# Fitting an antibody to a PRC-barrel protein

The binder covers a surface of strands and neighboring loops on a PRC-barrel domain-containing protein from Ermolyevavirinae, where hydrophobic, polar and charged side chains mingle. All structures and binding effects described here are inferred by computation, not measured.

Target sequence: MNKFKCVASSIRPDRNGNAFTLESIKKFENLEKPILVNYDQSRVVGRVTDAEVVDGKLIVSGELVVDITDLFVAPSFRSIDAYVEPDSDTLVHTNIEVMSYGLTTSHSDYEATPVEFLKED

Starting antibody Fv: VH: QVQLVQSGAEVKKPGSSVKVSCKASGYNFINYAISWVRQAPGQGLEYLGYIDPDDGETNYNEKFKGRVTITADKSTSTAYMELSSLRSEDTAVYYCARLQVVGGILFRMDVWGQGTMVTVSS VL: DVVMTQSPLSLPVTLGQPASISCRSSQSLVNSHGITMLNWFQQRPGQSPRRLIYKGSSRLSGVPDRFSGSGSGTDFTLKISRVEAEDVGVYYCMQLLQLQLTFGQGTKLEIK

Structure prediction before any mutation:
């Protein structure tokens, strides 16, 4: 297993016009969740073992079975409540259920960073 | 790249059924509903229904209730629309489009498939 | 069901001149949060519909500023300040207030 760290998401509206409130994105904190390929529960490729929101950014670390660069770890969630922002084409998610993370080459969040593999522990 | 890719054109006889597929890519399939809209030659857009792939909930246009069935397969990120008891008036281009449904709010319809021509003739 | 009525259904326009398309709903499209639940779409010949305007008056990124939406409640207008050749197509309004999504009949814009 290869240890990694990255920015997974943020409170900034993404390229699909979705945003988290700070309260909703903080629901990812202190949860350990699997990392899936194409959001497929049968295709687990790692796990997030630590998640923290800092400066409106969801910073995650954990382990992956791959060591390939230029990949992103993106949150997966189910939205329970949201509102349409008055001044933009943005849906703001105020209440969510945390599901998992996805390993992807196609990230939607403008603040997301590629997986950075950490030196041995 | 968010995209919806539909199955190819179909030619059908009256009284038969057609099933059109819509494969989603580039986003988390369960986070958006897939809606279906048709357009007869030279005519306007007509809503058929949608499915929420997360829980399988559907909504159908009353005009087509009983003839249209919309389903989704999470494992392949594909939605399907089946129209039964076809008539010549069902000749149209059928589109799928991404719709967002959260807490009773309907929003977007921002990404459309390329369309599938269905021709019903004897 | 919310009935959406567009006028005119056919709109021939000289290049460089303005165009105006009307859409009327059978009931207010303002939701409980004060948001107008109306989209405008453009469908160029042979293409899928493309969203231009959301919330009645808000232009999507990448849509030229010659397009503008206005109106409130039940009466809405899409304007093109100077029609260009690429604007040829059919324009639809659509309400998203209620689950039975409904479109206007469409307005075919042509260059005369």
């Amino acid at each position: 297993m290869n240890k990694f760290k990255c920015v997974a998401s943020s409170i900034r509206p993404d390229r699909n016009g979705n945003a988290f409130t700070l309260e909703s994105i903080k629901k990812f904190e202190n949860l350990e969740k699997p990392i899936l390929v194409n959001y497929d529960q049968s295709r687990v490729v790692g796990r997030v073992t630590d998640a923290e929101v800092v400066d409106g950014k969801l910073i995650v670390s954990g382990e992956l079975v791959v060591d390939i660069t230029d990949l992103f770890v993106a949150p997966s969630f189910r939205s329970i409540d949201a509102y349409v922002e008055p001044d933009s084409d943005t849906l703001v998610h105020t209440n969510i259920e945390v599901m998992s993370y996805g390993l992807t080459t196609s990230h939607s969040d403008y603040e997301a960073t590629p997986v950075e593999f950490l030196k041995e522990d | 790249q968010v995209q919806l890719v539909q199955s190819g054109a179909e030619v059908k006889k009256p009284g038969s059924s057609v099933k059109v597929s819509c494969k989603a890519s580039g986003y988390n399939f369960i986070n958006y509903a897939i809606s279906w809209v048709r357009q007869a030659p030279g005519q306007g857009l007509e809503y058929l229904g949608y499915i929420d792939p997360d829980d399988g909930e559907t909504n159908y246009n009353e005009k087509f209730k009983g003839r249209v069935t919309i389903t989704a397969d999470k494992s392949t990120s594909t939605a399907y629309m089946e129209l039964s008891s076809l008539r010549s008036e069902d000749t149209a281009v059928y589109y799928c489009a991404r719709l967002q449904v959260v807490g009773g709010i309907l929003f977007r319809m921002d990404v459309w498939g390329q369309g599938t021509m269905v021709t019903v003739s004897s | 069901d919310v009935v959406m009525t567009q006028s005119p259904l056919s709109l021939p326009v000289t290049l460089g001149q303005p165009a105006s398309i009307s859409c009327r709903s059978s009931q207010s499209l303002v939701n409980s949060h004060g948001i107008t639940m109306l989209n405008w779409f453009q469908q160029r010949p042979g293409q899928s519909p493309r969203r231009l305007i959301y919330k009645g008056s808000s232009r999507l990124s990448g849509v030229p500023d010659r397009f503008s939406g206005s109106g409130s409640g039940t009466d809405f207008t899409l304007k093109i300040s100077r029609v260009e050749a690429e604007d040829v197509g059919v324009y639809y309004c659509m309400q998203l207030l209620q689950l039975q999504l409904t479109f206007g009949q469409g307005t075919k814009l042509e260059i005369k």

Numbering is sequential along each chain. Each variant is made from, and compared with, the best design so far, called the parent.

## The heavy-chain loops against the target strands

What does heavy-chain N28→I do, given that this CDR-H1 asparagine rests on target Y39 and hydrogen-bonds to target S76?

Prediction: The edit is computed to be unfavorable. Isoleucine still meets target Y39 but cannot bond to S76, and heavy-chain N31 loses its bond to the target F77 backbone. These polar losses probably explain the cost.

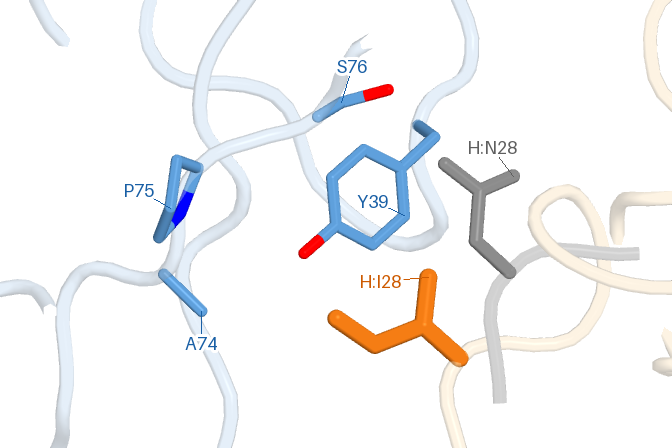
Heavy-chain N28→I near target Y39 and S76, with the old side chain gray, the new one orange and target residues blue. Dashes in these pictures mark polar contacts in a single prediction; the text follows the consensus of the predictions, so the two can differ.

What about heavy-chain N28→I/F107→Y/R108→N? In CDR-H3, F107 lies against target V84, D89 and L91, while R108 bonds to the backbone of target N16 and G17.

Prediction: This variant is predicted to bind far worse. No reliable placement on the target emerges, so contacts cannot show which edit is responsible.

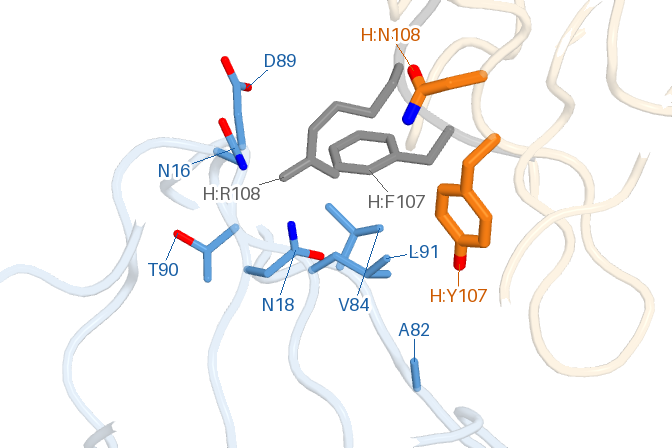
Heavy-chain F107→Y/R108→N with target N16, V84, D89 and L91.

How does heavy-chain Y27→G/N28→R/F107→K fare? Y27 only grazes target Y39, while N28 and F107 make the contacts just described.

Prediction: The combination is computed to be highly unfavorable, again with no dependable bound arrangement. Glycine may loosen its loop, and lysine may suit the hydrophobic patch poorly, but both ideas are conjecture.

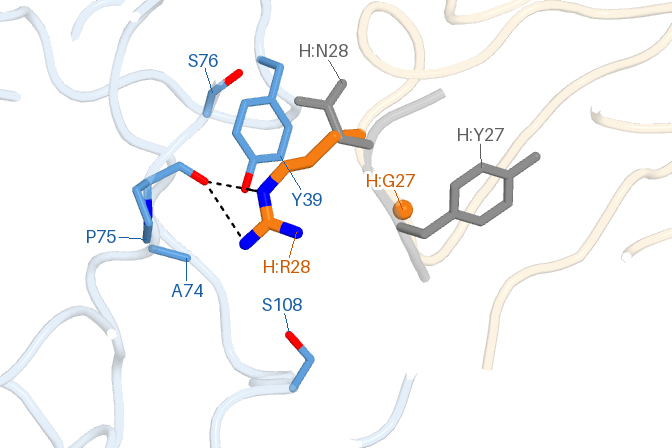
Heavy-chain Y27→G/N28→R near target Y39 and S76.

What follows from heavy-chain D54→M/I105→R/F107→Y? D54, in CDR-H2, forms a salt bridge with target R78. In CDR-H3, I105 skims target A82, Y83 and V84, and F107 covers target V84, D89 and L91.

Prediction: These edits are predicted to improve binding, and the variant becomes the parent. Methionine lies along target F77, R78 and M99, arginine forms a salt bridge with target D81, and tyrosine stays on target V84 and L91. Broader packing and a new charge pair plausibly outweigh the lost bridge, though no edit is isolated. Meanwhile, heavy-chain N28 switches its hydrogen bond from target S76 to Y39, and heavy-chain N31 loses its bond to target F77.

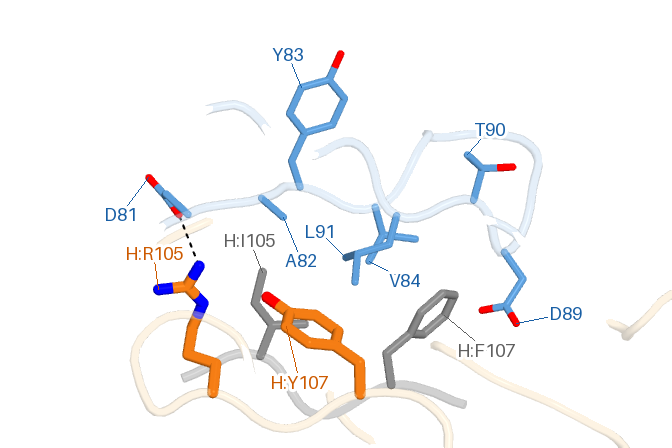
Heavy-chain I105→R/F107→Y with target D81, V84 and L91.

Does heavy-chain I30→V/N31→Q/G103→N help or hurt? I30 rests on target Y39, N31 only brushes target P75 through F77, and G103 in CDR-H3 hardly reaches target S79 and I80.

Prediction: The variant is predicted to bind better, and its edits carry forward. Glutamine fits against target S76 and F77 and bonds to the F77 backbone, while the other edited positions keep similar contacts. Its longer reach is a plausible explanation, but the credit cannot be divided.

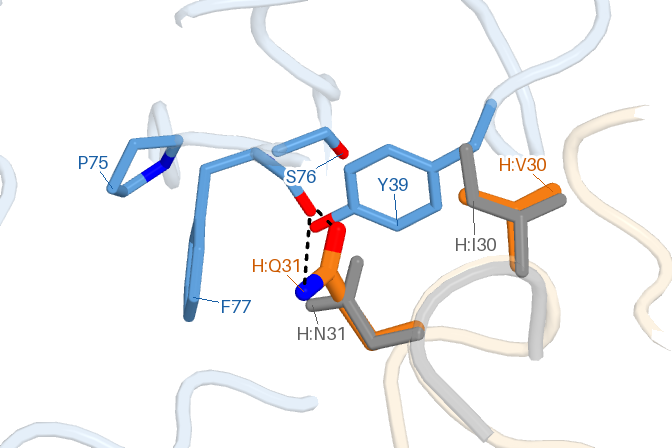
Heavy-chain I30→V/N31→Q beside target Y39, S76 and F77.

What happens with heavy-chain V102→H, where the CDR-H3 valine sits against target S79 and D81?

Prediction: Histidine is predicted to impair binding severely. It adds hydrogen bonds to target S79 and the I80 backbone, but heavy-chain R105 loses its salt bridge to target D81, and heavy-chain M54 leaves target M99. The larger ring may gain local bonds by disturbing the wider fit.

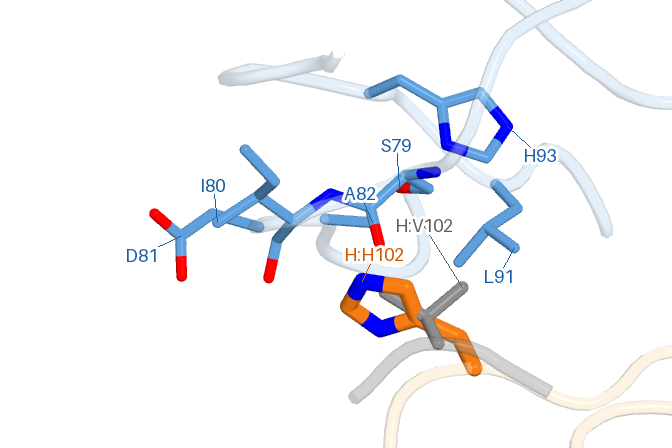
Heavy-chain V102→H against target S79, I80, D81 and A82.

How does heavy-chain F29→L/Q31→S/D52→R compare? F29 has no lasting target contact, Q31 engages target S76 and F77, and D52 in CDR-H2 lightly touches target R78.

Prediction: This set is computed to be unfavorable. Leucine just reaches target Y39, and serine keeps the backbone bond but gives up glutamine's packing. The new arginine sits near target R78, so charge repulsion may add to the cost.

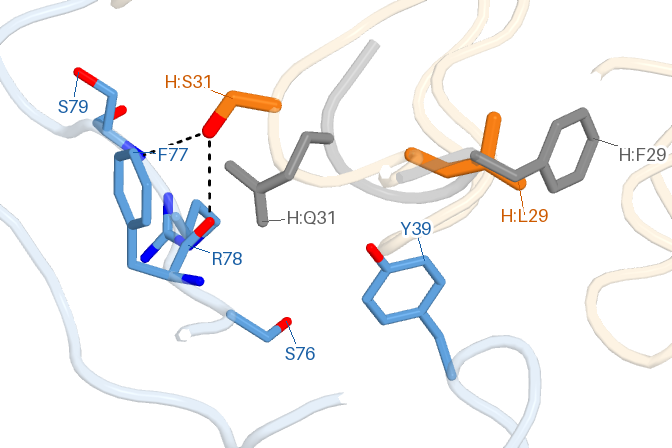
Heavy-chain F29→L/Q31→S near target Y39, S76 and F77.

## The target loops around N16, Y39 and D89

What is the effect of heavy-chain Y27→R, when this parent's tyrosine only skims target N16 and S106?

Prediction: The variant is predicted to bind worse. Arginine bonds to target S106 but also lies against the positively charged target R15, and heavy-chain R108 loses a bond to target N18. Repulsion probably outweighs the added contact.

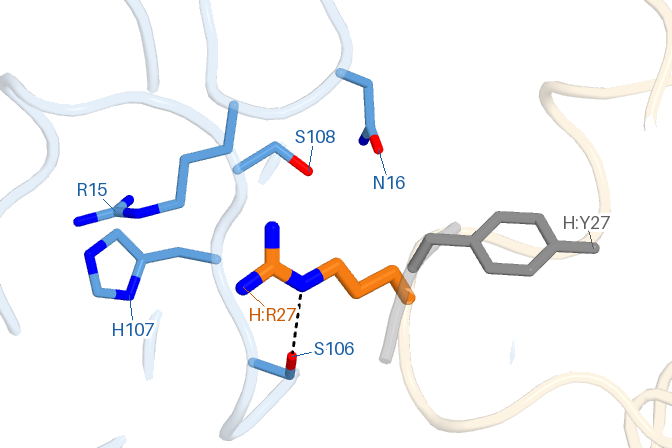
Heavy-chain Y27→R with target R15, N16 and S106.

What if heavy-chain Y27→D/Y32→R comes with light-chain L60→Q? Besides the lightly engaged Y27, this replaces Y32, which rests on target N16 and bonds to N18, and the CDR-L2 leucine against target D89.

Prediction: Together the edits are predicted to impair binding. Aspartate gains a bond to target N16, but arginine scarcely engages the tyrosine's former partners, and glutamine makes no lasting contact. Those losses may explain the result, along with heavy-chain D110 approaching the likewise negative target D89.

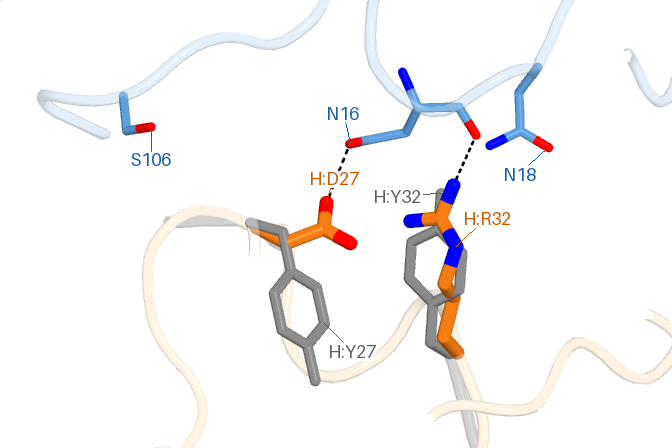
Heavy-chain Y27→D/Y32→R near target N16, N18 and S106.

Where does heavy-chain V30→I/Q31→N/R108→N lead? V30 touches target Y39, and Q31 holds target S76 and F77. R108 now bonds to target N18 and the backbone of N16, G17 and D89, and pairs with the D89 charge.

Prediction: The result is computed to be strongly unfavorable. Isoleucine keeps target Y39, but heavy-chain N31 only brushes its strand, and heavy-chain N108 hardly reaches target D89. The shorter side chains seem unable to span these gaps, and the charge pair is gone.

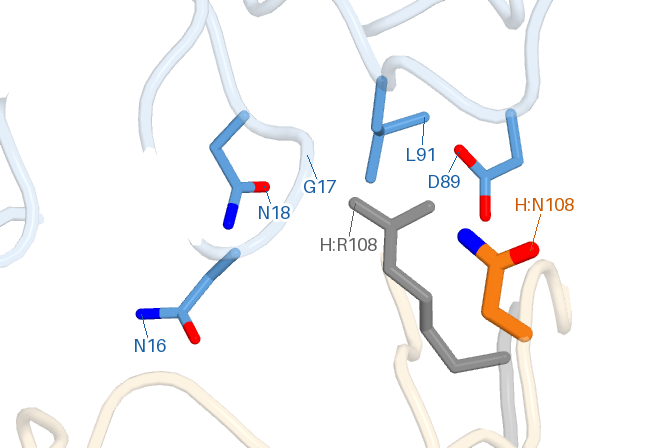
Heavy-chain R108→N with target N16, G17, N18 and D89.

What does heavy-chain G26→Q do at the edge of CDR-H1, where glycine grazes target S106?

Prediction: Binding is predicted to be essentially unchanged, and the parent stays. Glutamine also just grazes target S106, suggesting room for a side chain but little for it to grip.

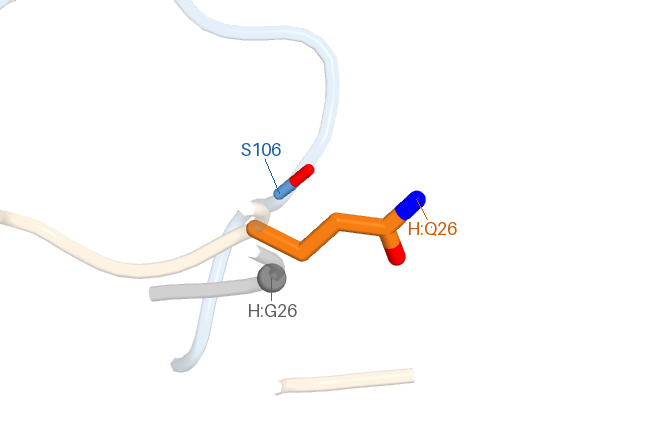
Heavy-chain G26→Q beside target S106.

How does heavy-chain N28→I fare in this parent, where the asparagine rests on target Y39?

Prediction: Here the edit is computed to be favorable, and it is kept. Isoleucine stays on target Y39, although bonds from heavy-chain S75 to target R43 and from heavy-chain R108 to target N18 disappear. Unlike in the starting design, there is no bond to target S76 to sacrifice, so a hydrophobic partner for the aromatic ring may now pay off. An edit's predicted value depends on its surroundings.

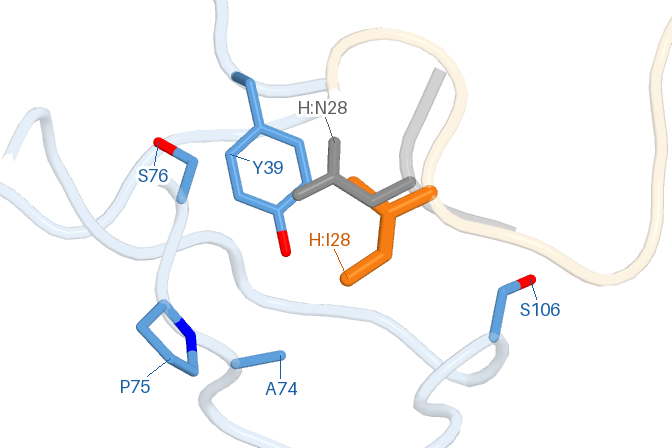
Heavy-chain N28→I near target Y39, P75 and S76.

What comes of heavy-chain G26→S/R105→L/R108→Y? G26 skims target S106, R105 pairs with target D81, and R108 links target N16, G17 and D89.

Prediction: This variant is predicted to bind much worse. Serine remains peripheral, and neither leucine nor tyrosine holds on to the target. Some hydrogen bonds appear elsewhere while others vanish. Losing the arginines' salt bridges and backbone bonds is the likely cause, though their shares are unknown.

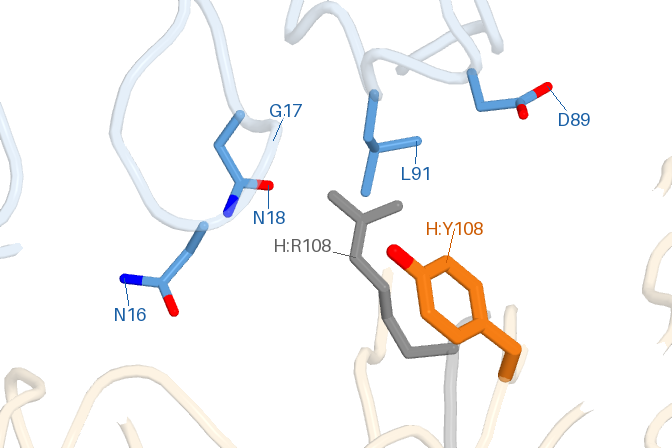
Heavy-chain R108→Y with target N16, G17 and D89.

And heavy-chain I28→Q/Q31→N/R108→K? I28 lies on target Y39, Q31 engages target S76 and F77, and R108 combines its backbone bonds with a salt bridge to target D89.

Prediction: The edits are predicted to impair binding. Glutamine keeps contact with target Y39, but asparagine loses the bond to target F77. Lysine bonds to the backbone of target G17 and D89, yet lacks the N16 bond and the salt bridge. Positive charge alone may not replace arginine's broad, branched tip, although the accompanying edits could also contribute.

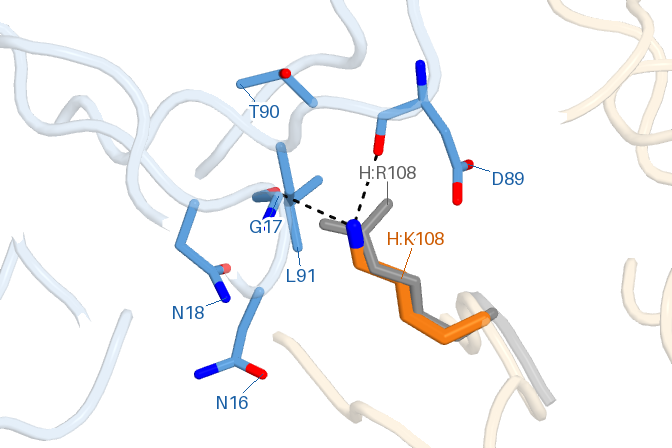
Heavy-chain R108→K near target N16, G17 and D89.

## The interface as a whole

The best design carries heavy-chain N28→I/I30→V/N31→Q/D54→M/G103→N/I105→R/F107→Y with an unchanged light chain. It is predicted to bind far better than the start, through a confidently modelled interface.

Final sequence: VH: QVQLVQSGAEVKKPGSSVKVSCKASGYIFVQYAISWVRQAPGQGLEYLGYIDPMDGETNYNEKFKGRVTITADKSTSTAYMELSSLRSEDTAVYYCARLQVVNGRLYRMDVWGQGTMVTVSS VL: DVVMTQSPLSLPVTLGQPASISCRSSQSLVNSHGITMLNWFQQRPGQSPRRLIYKGSSRLSGVPDRFSGSGSGTDFTLKISRVEAEDVGVYYCMQLLQLQLTFGQGTKLEIK

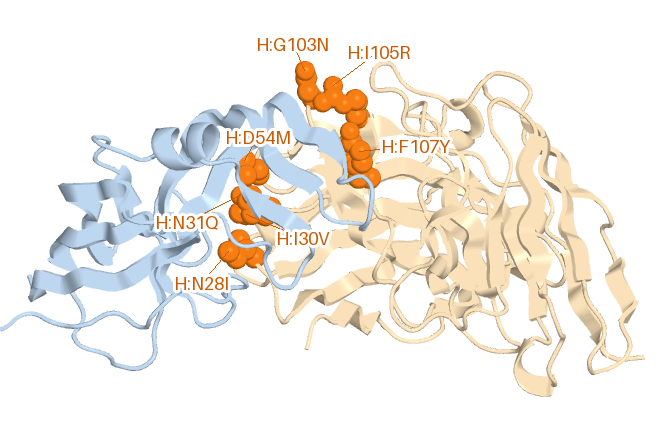
The whole final complex, with the target pale blue, the binder pale orange and side chains that differ from the start as orange spheres.

The predictions favor hydrophobic packing from heavy-chain I28 and V30 on target Y39, heavy-chain M54 on target F77 and M99, and heavy-chain Y107 on target V84 and L91. That isoleucine is favored only in a setting where its position has no bond to target S76 to lose.

Among polar contacts, they favor glutamine at heavy-chain 31 reaching the target F77 backbone, tyrosine at heavy-chain 32 by target N16 and N18, and arginines at heavy-chain 105 and 108 facing target D81 and D89. Light-chain R51, Y54 and L60 also surround target D89. Most of these preferences rest on grouped edits or modelled contacts alone.

The predictions argue against histidine in place of the compact heavy-chain V102, positive charges beside target R15 or R78, and shorter side chains at heavy-chain 31 or 108.